The target was the DUF4817 domain-containing protein from Araneoidea, possibly a single domain of it.

Target sequence: MWTPQQKAQCVSWFIETKSDTQVQRNFRTNFQRDPPSRPSIRAWHTSFMSTGSVLHKSGAGRPSTSPENVERIRP

Starting nanobody binder, numbered sequentially along the chain: QVQLQESGGGLVAAGGSLRLSCAASGNTSHLQISGWYRQAPGKERELVASILVNGRTDYADSVKGRFTISRDNAKNTVYLAMASLKPEDTAVYYCAAGLLLDPDVSLLSSEGYVYWGQGTQVTVSS

Modelled complex:
Amino acid sequence: MWTPQQKAQCVSWFIETKSDTQVQRNFRTNFQRDPPSRPSIRAWHTSFMSTGSVLHKSGAGRPSTSPENVERIRP
Amino acid sequence: QVQLQESGGGLVAAGGSLRLSCAASGNTSHLQISGWYRQAPGKERELVASILVNGRTDYADSVKGRFTISRDNAKNTVYLAMASLKPEDTAVYYCAAGLLLDPDVSLLSSEGYVYWGQGTQVTVSS
Repeated sequence: MWTPQQKAQCVSWFIETKSDTQVQRNFRTNFQRDPPSRPSIRAWHTSFMSTGSVLHKSGAGRPSTSPENVERIRP
Repeated sequence: QVQLQESGGGLVAAGGSLRLSCAASGNTSHLQISGWYRQAPGKERELVASILVNGRTDYADSVKGRFTISRDNAKNTVYLAMASLKPEDTAVYYCAAGLLLDPDVSLLSSEGYVYWGQGTQVTVSS
């Protein structure tokens, strides 16, 4: 189970580096344990971009967009 | 990469005032919340004030009415104005910033803070 702090850190590193593999390397260094999967990191970033838009302004009121530079969510 | 640098700490007499500054550098466009934490020796670190990007603030009960958090967007700087200082306010003060993954999370929760300054000592003498 990933903590909210760990997820927030991963999203922040992804925004800074644009690289899920660099996020994994940063995670190992900072938390000294195996990192989340690359799809998980991208999914968290996608969710943040939708939720963050709601916090900054009320757009459509639905955090369901932002497919640009993120992995598509596929089972 | 975001870096936070505190300044403004020091020694002050009880009843006095100080203003702490936290300058942020790097790509700060994703930051949604900023805050000030403090940690006294032997105590756990506590959040004393927070400010959202939309200007909403919250404060720990121990500092309400005495501390004011504010932000200057042009300078990319967050301030903590501390008045009516007491010896129990003596601590290392840390600037922190981050993002919210869950909009229902309390503003006094530590869960979204991912960037931290190195801390600045505030000492209030009696």

All structures and binding effects here are model predictions, and experiments might show otherwise.

The first step tested L101->R in the binder's CDR3, and the predicted effect was detrimental. The leucine had rested against the target's K7, A8 and F48, whereas the arginine variant could not be placed reliably. A positive charge probably suited neither this largely nonpolar patch nor the nearby lysine.

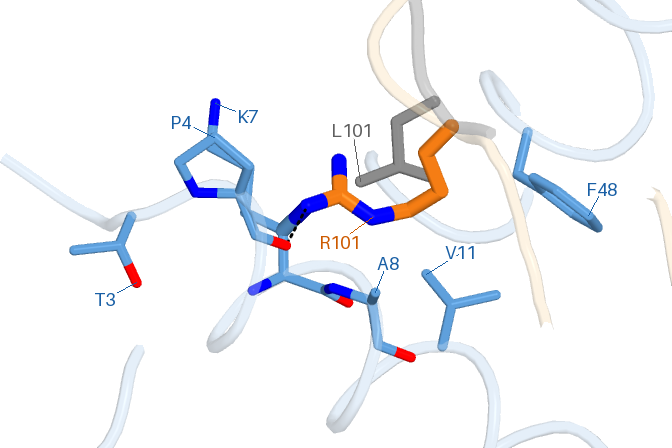
L101->R near target K7, A8 and F48, with the old side chain in gray, the new one in orange and target residues in blue. Throughout, dashed lines are the polar contacts of just the one model drawn; only those that persist from model to model count as bonds in the text.

L99->I, also in CDR3, had no clear effect on modelled binding and was not kept. Isoleucine preserved the contacts with target A8 and F48 and exchanged S12 for V11, suggesting that the site tolerated a differently branched side chain of the same size.

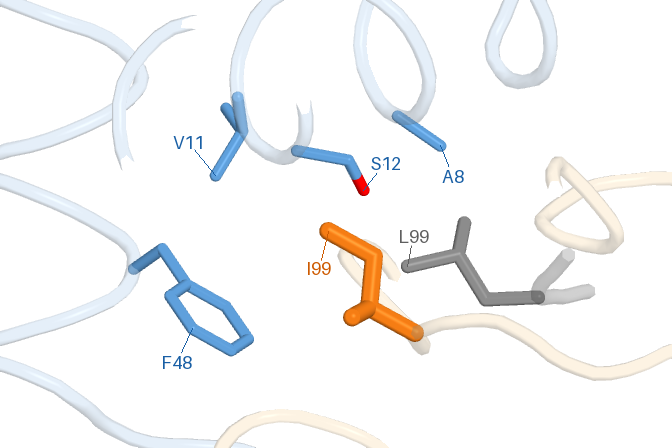
L99->I beside target A8, V11, S12 and F48.

The L99->Y variant was predicted to bind less tightly than the best design so far, still the starting sequence. Its position on the target was uncertain. The space that leucine filled among target A8, S12 and F48 may have been too tight for an aromatic ring bearing a hydroxyl.

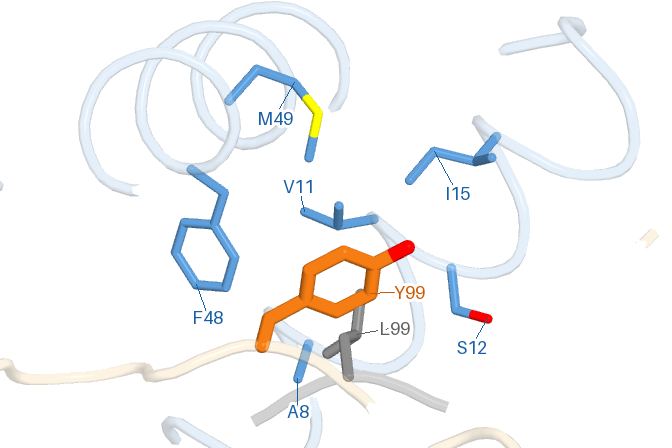
L99->Y among target A8, V11, S12, I15 and F48.

The next step paired L101->V with Y113->H in CDR3, and the computed result was detrimental. No dependable binding geometry emerged. Valine may have been too short to reach target K7, A8 and F48 as leucine had. Y113 had hydrogen bonded to target Q5 through the backbone, which histidine could in principle also do, but the edits were not separated.

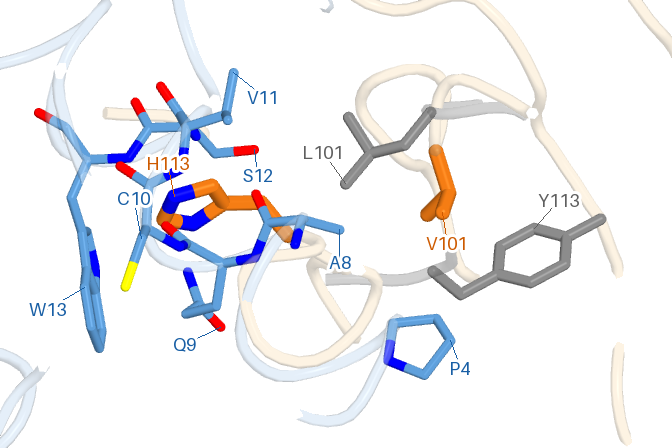
L101->V and Y113->H, with the variant laid onto the earlier pose, near target P4, A8, Q9 and S12.

L101->M made little difference to predicted binding, and leucine stayed. Methionine is flexible and nonpolar, so it could plausibly replace leucine against target K7, A8 and F48, but the modelled complex was too uncertain to confirm those contacts.

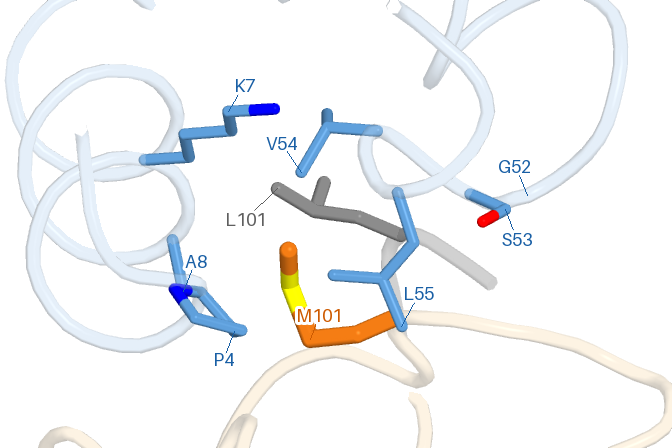
L101->M with target P4, K7, A8, V54 and L55.

A variant carrying L100->I and E111->D in CDR3 was expected to bind about as tightly as the best design so far. Isoleucine still lay against target L55, and aspartate still touched target P4 while gaining a backbone-to-backbone hydrogen bond with Q5. Both edits conserved side-chain chemistry, and neither was retained.

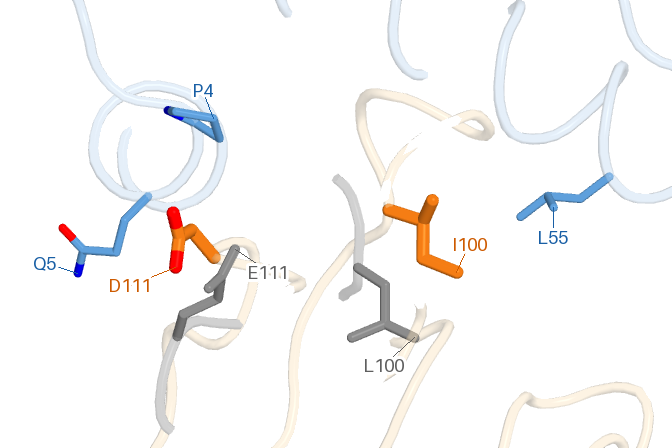
L100->I and E111->D beside target P4, Q5 and L55.

L99->V together with Y115->H, both in CDR3, was computed to be detrimental. L99 had touched target A8, S12 and F48, while Y115 had lain against S12 and E16 and hydrogen bonded to E16. The variant had no well-defined placement. Both replacements were smaller, so either could have fallen short of its partners.

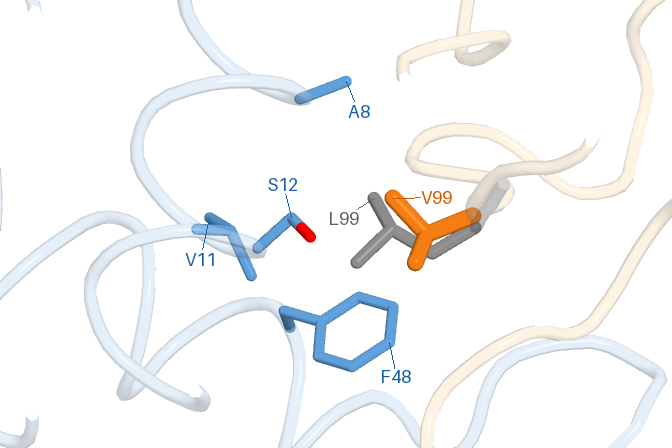
L99->V near target A8, V11, S12 and F48.

Q32->H in CDR1 with S106->D in CDR3 was favorable for predicted binding, and the variant became the best design so far. Glutamine had touched only target F48, whereas histidine also reached T51, G52 and L55, perhaps because its flat ring fitted that surface. Position 106 made no lasting contact before or after.

The binder also shifted on the target. Its L101 gained contacts with target W44 and S47, its D102 formed a backbone hydrogen bond to target T51, and its Y115 lost contact with target S12. The contacts pointed toward H32, although an indirect contribution from D106 could not be excluded.

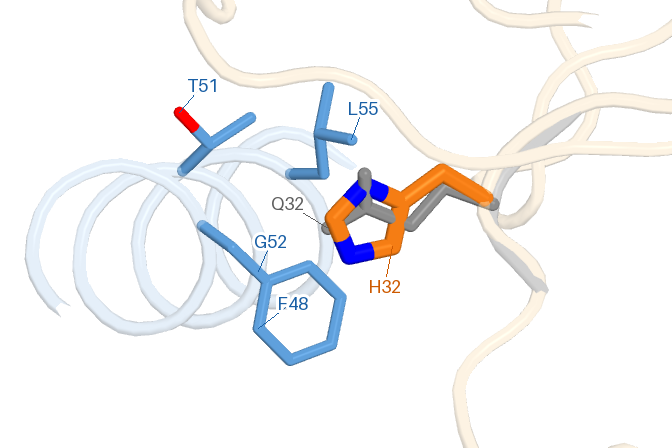
Q32->H beside target F48, T51, G52 and L55, with the old binder laid onto the new pose.

The CDR2 variant with L52->F and T57->A was predicted to bind far less tightly than the best design so far, and it could not be positioned with confidence. L52 had leaned on target L55, where phenylalanine may have been too bulky. T57 had no steady partner on the target but might have supported the loop.

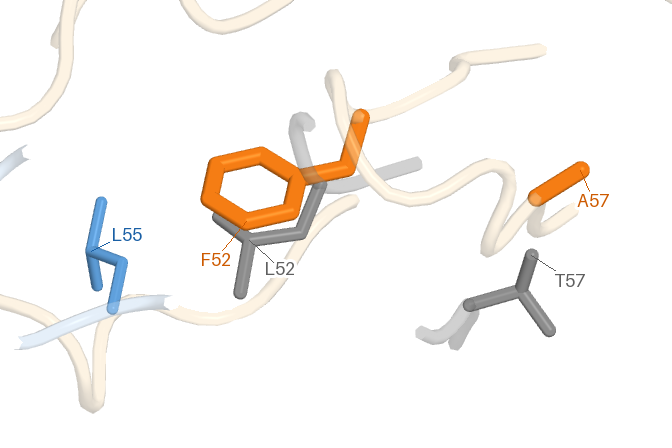
L52->F and T57->A near target L55.

Combining N54->D in CDR2 with E111->D was strongly detrimental in the model, leaving the arrangement of the complex unresolved. N54 had touched and hydrogen bonded to target S58, and E111 had touched target P4. Aspartate at 54 added a charge and removed an amide donor. It seemed the likelier cause, since E111->D had been tolerated earlier, though in a different background.

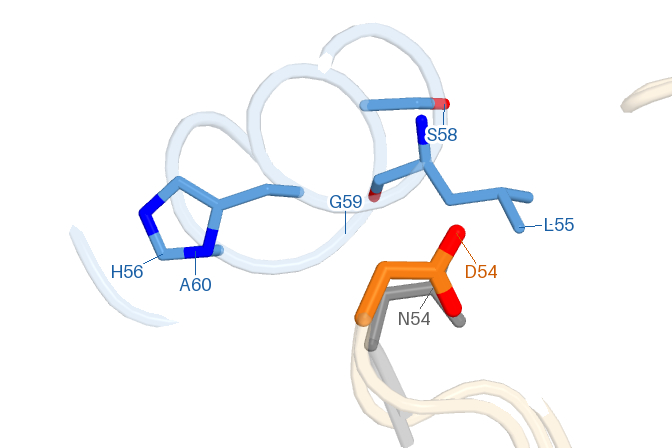
N54->D near target L55, H56 and S58.

L101->F with Y115->L was highly unfavorable for predicted binding and yielded no trustworthy complex. L101 had by now been sitting against target K7, W44 and S47, with a backbone hydrogen bond to T51, and a rigid ring may have crowded that site. Leucine at 115 also lacked the hydroxyl with which tyrosine could bond to target E16.

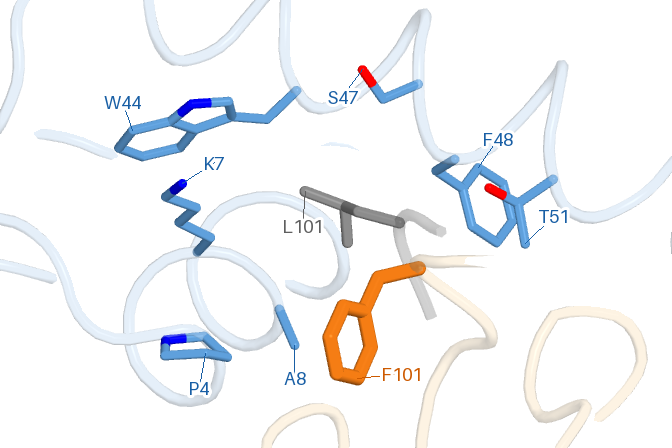
L101->F near target K7, W44, S47 and T51, with the variant laid onto the earlier pose.

The D102->G variant in CDR3 was expected to bind much more weakly than the best design so far, and its placement was unreliable. D102 had bonded to target T51 through the backbone, which glycine retains, so that contact alone did not explain the loss. Glycine may have loosened the loop, or the aspartate side chain may have helped to shape it.

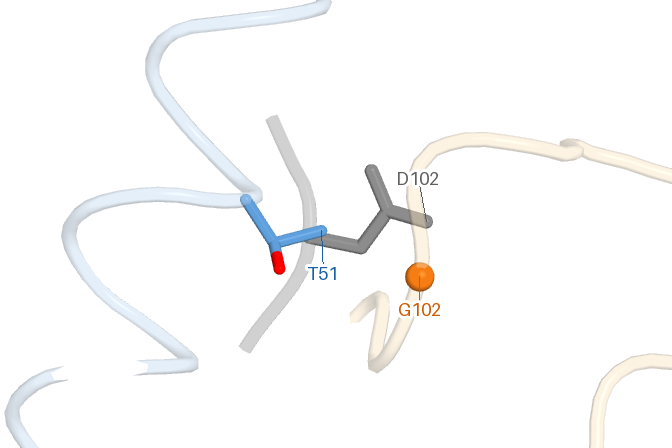
D102->G beside target T51.

The step combining L101->S and Y115->W was computed to be severely detrimental, with no convincing bound arrangement. Serine offered little nonpolar surface to replace leucine against target K7, W44 and S47. Tryptophan was larger than tyrosine and may have been unable to reproduce its hydrogen bond to target E16. Either edit could have been responsible.

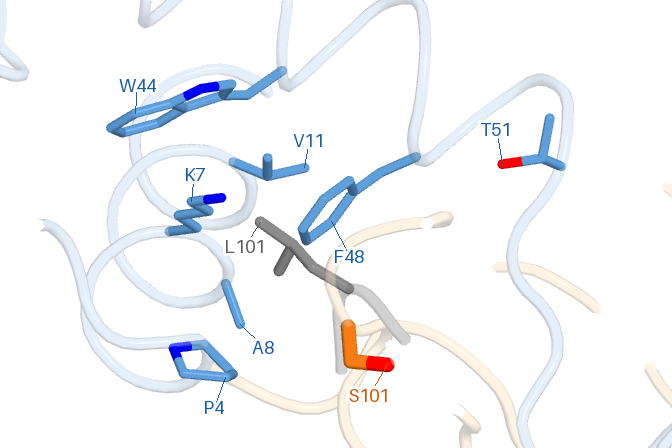
L101->S among target K7, A8, V11, W44 and F48.

V114->I in CDR3 was favorable for modelled binding and was carried forward. Isoleucine kept valine's contacts with target A8 and Q9 and also reached Q5. The extra carbon probably covered more of the target helix while preserving valine's branching near the backbone.

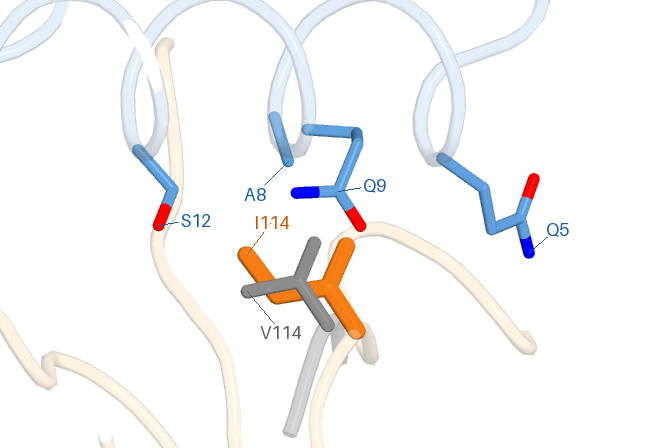
V114->I against target Q5, A8, Q9 and S12.

The L108->M variant was predicted to bind about as tightly as the best design so far and was set aside. Neither side chain at this CDR3 position touched the target consistently, in keeping with the lack of effect.

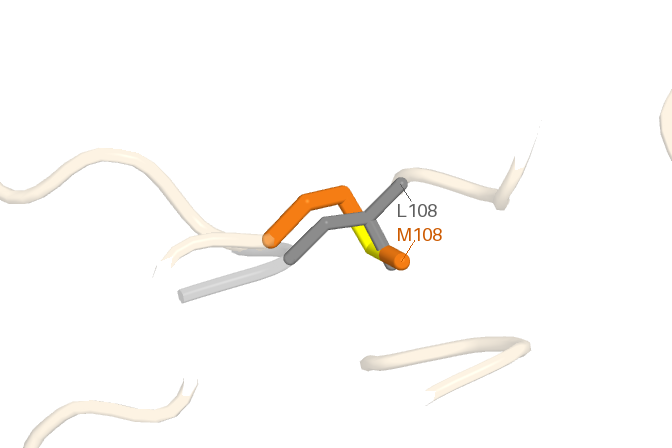
L108->M, with no target residue close enough to be drawn.

H30->L in CDR1 with L101->M was computed to be beneficial, and both edits were kept. Leucine at 30 met the same target residues as histidine, I15 and F48, but presumably matched their nonpolar surfaces better. Methionine at 101 kept target K7, W44 and the backbone bond to T51, gave up S47, and added A8, V11 and F48. Binder N54 also came against target L55. Although L101->M alone had been neutral, that was before the binder shifted, so the gain could not be assigned to either edit.

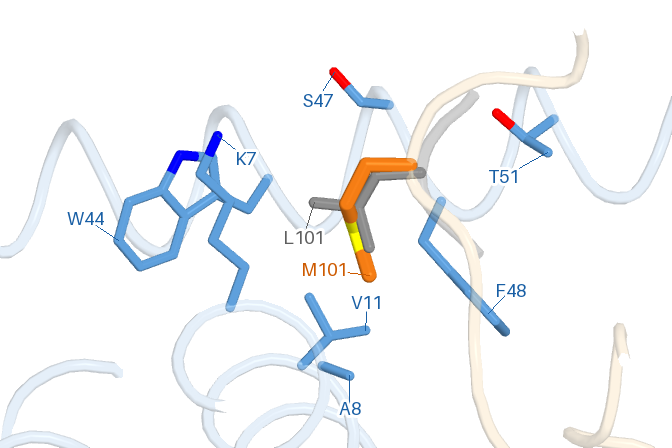
L101->M among target K7, A8, V11, W44, F48 and T51.

L30->H with E111->D was markedly unfavorable for predicted binding and was discarded. Position 30 still touched target I15 and F48, and position 111 still touched target P4. Elsewhere, however, binder N54 lost target L55 and binder M101 lost target W44. The result was consistent with a preference for leucine at 30, but the shorter acid at 111 may also have contributed.

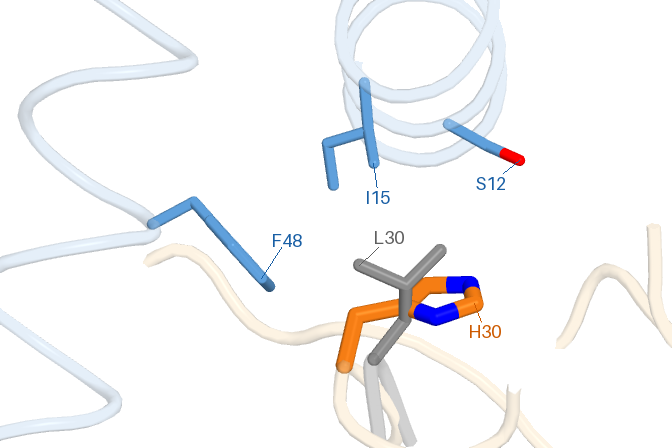
L30->H beside target S12, I15 and F48, with the old binder laid onto the new pose.

The best design overall carried H30->L, Q32->H, L101->M, S106->D and V114->I. It was predicted to bind far better than the starting nanobody, with moderate confidence in the modelled interface.

Final sequence: QVQLQESGGGLVAAGGSLRLSCAASGNTSLLHISGWYRQAPGKERELVASILVNGRTDYADSVKGRFTISRDNAKNTVYLAMASLKPEDTAVYYCAAGLLMDPDVDLLSSEGYIYWGQGTQVTVSS

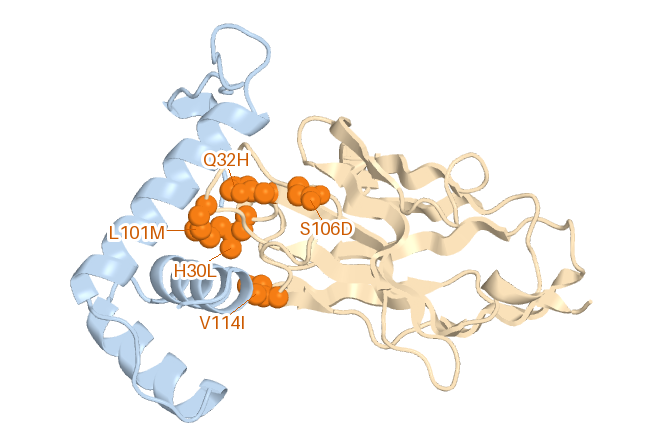
The final complex, with the target in pale blue, the binder in pale orange and the side chains that differ from the start as orange spheres.

The predictions favored a binder that covered the helical surface around target F48 with medium-sized, mostly nonpolar side chains. Binder L30 lay against target I15 and F48, L99 against A8, V11, S12 and F48, and M101 against K7, A8, V11, W44 and F48. Isoleucine was an acceptable alternative at 99, as was leucine at 101. The binder's H32 ring extended this coverage to target T51, G52 and L55, and isoleucine was preferred to valine at 114, beside target Q5, A8 and Q9.

Around this core, the backbone of binder M101 and D102 bonded to target T51, with binder P103 against target T51 and V54. Binder V53 and N54 met target L55, and binder E111 met target P4. Binder Y115 supplied a hydrogen bond, to target E16 earlier and to S12 in the final model, and every variant that replaced it fared worse, always alongside another edit.

The clearest edits to avoid in the binder, by prediction, were tyrosine at 99, arginine at 101 and glycine at 102. On the weaker evidence of paired edits, the predictions also disfavored valine at 99, small or aromatic side chains at 101, phenylalanine at 52, aspartate at 54 and a return to histidine at 30.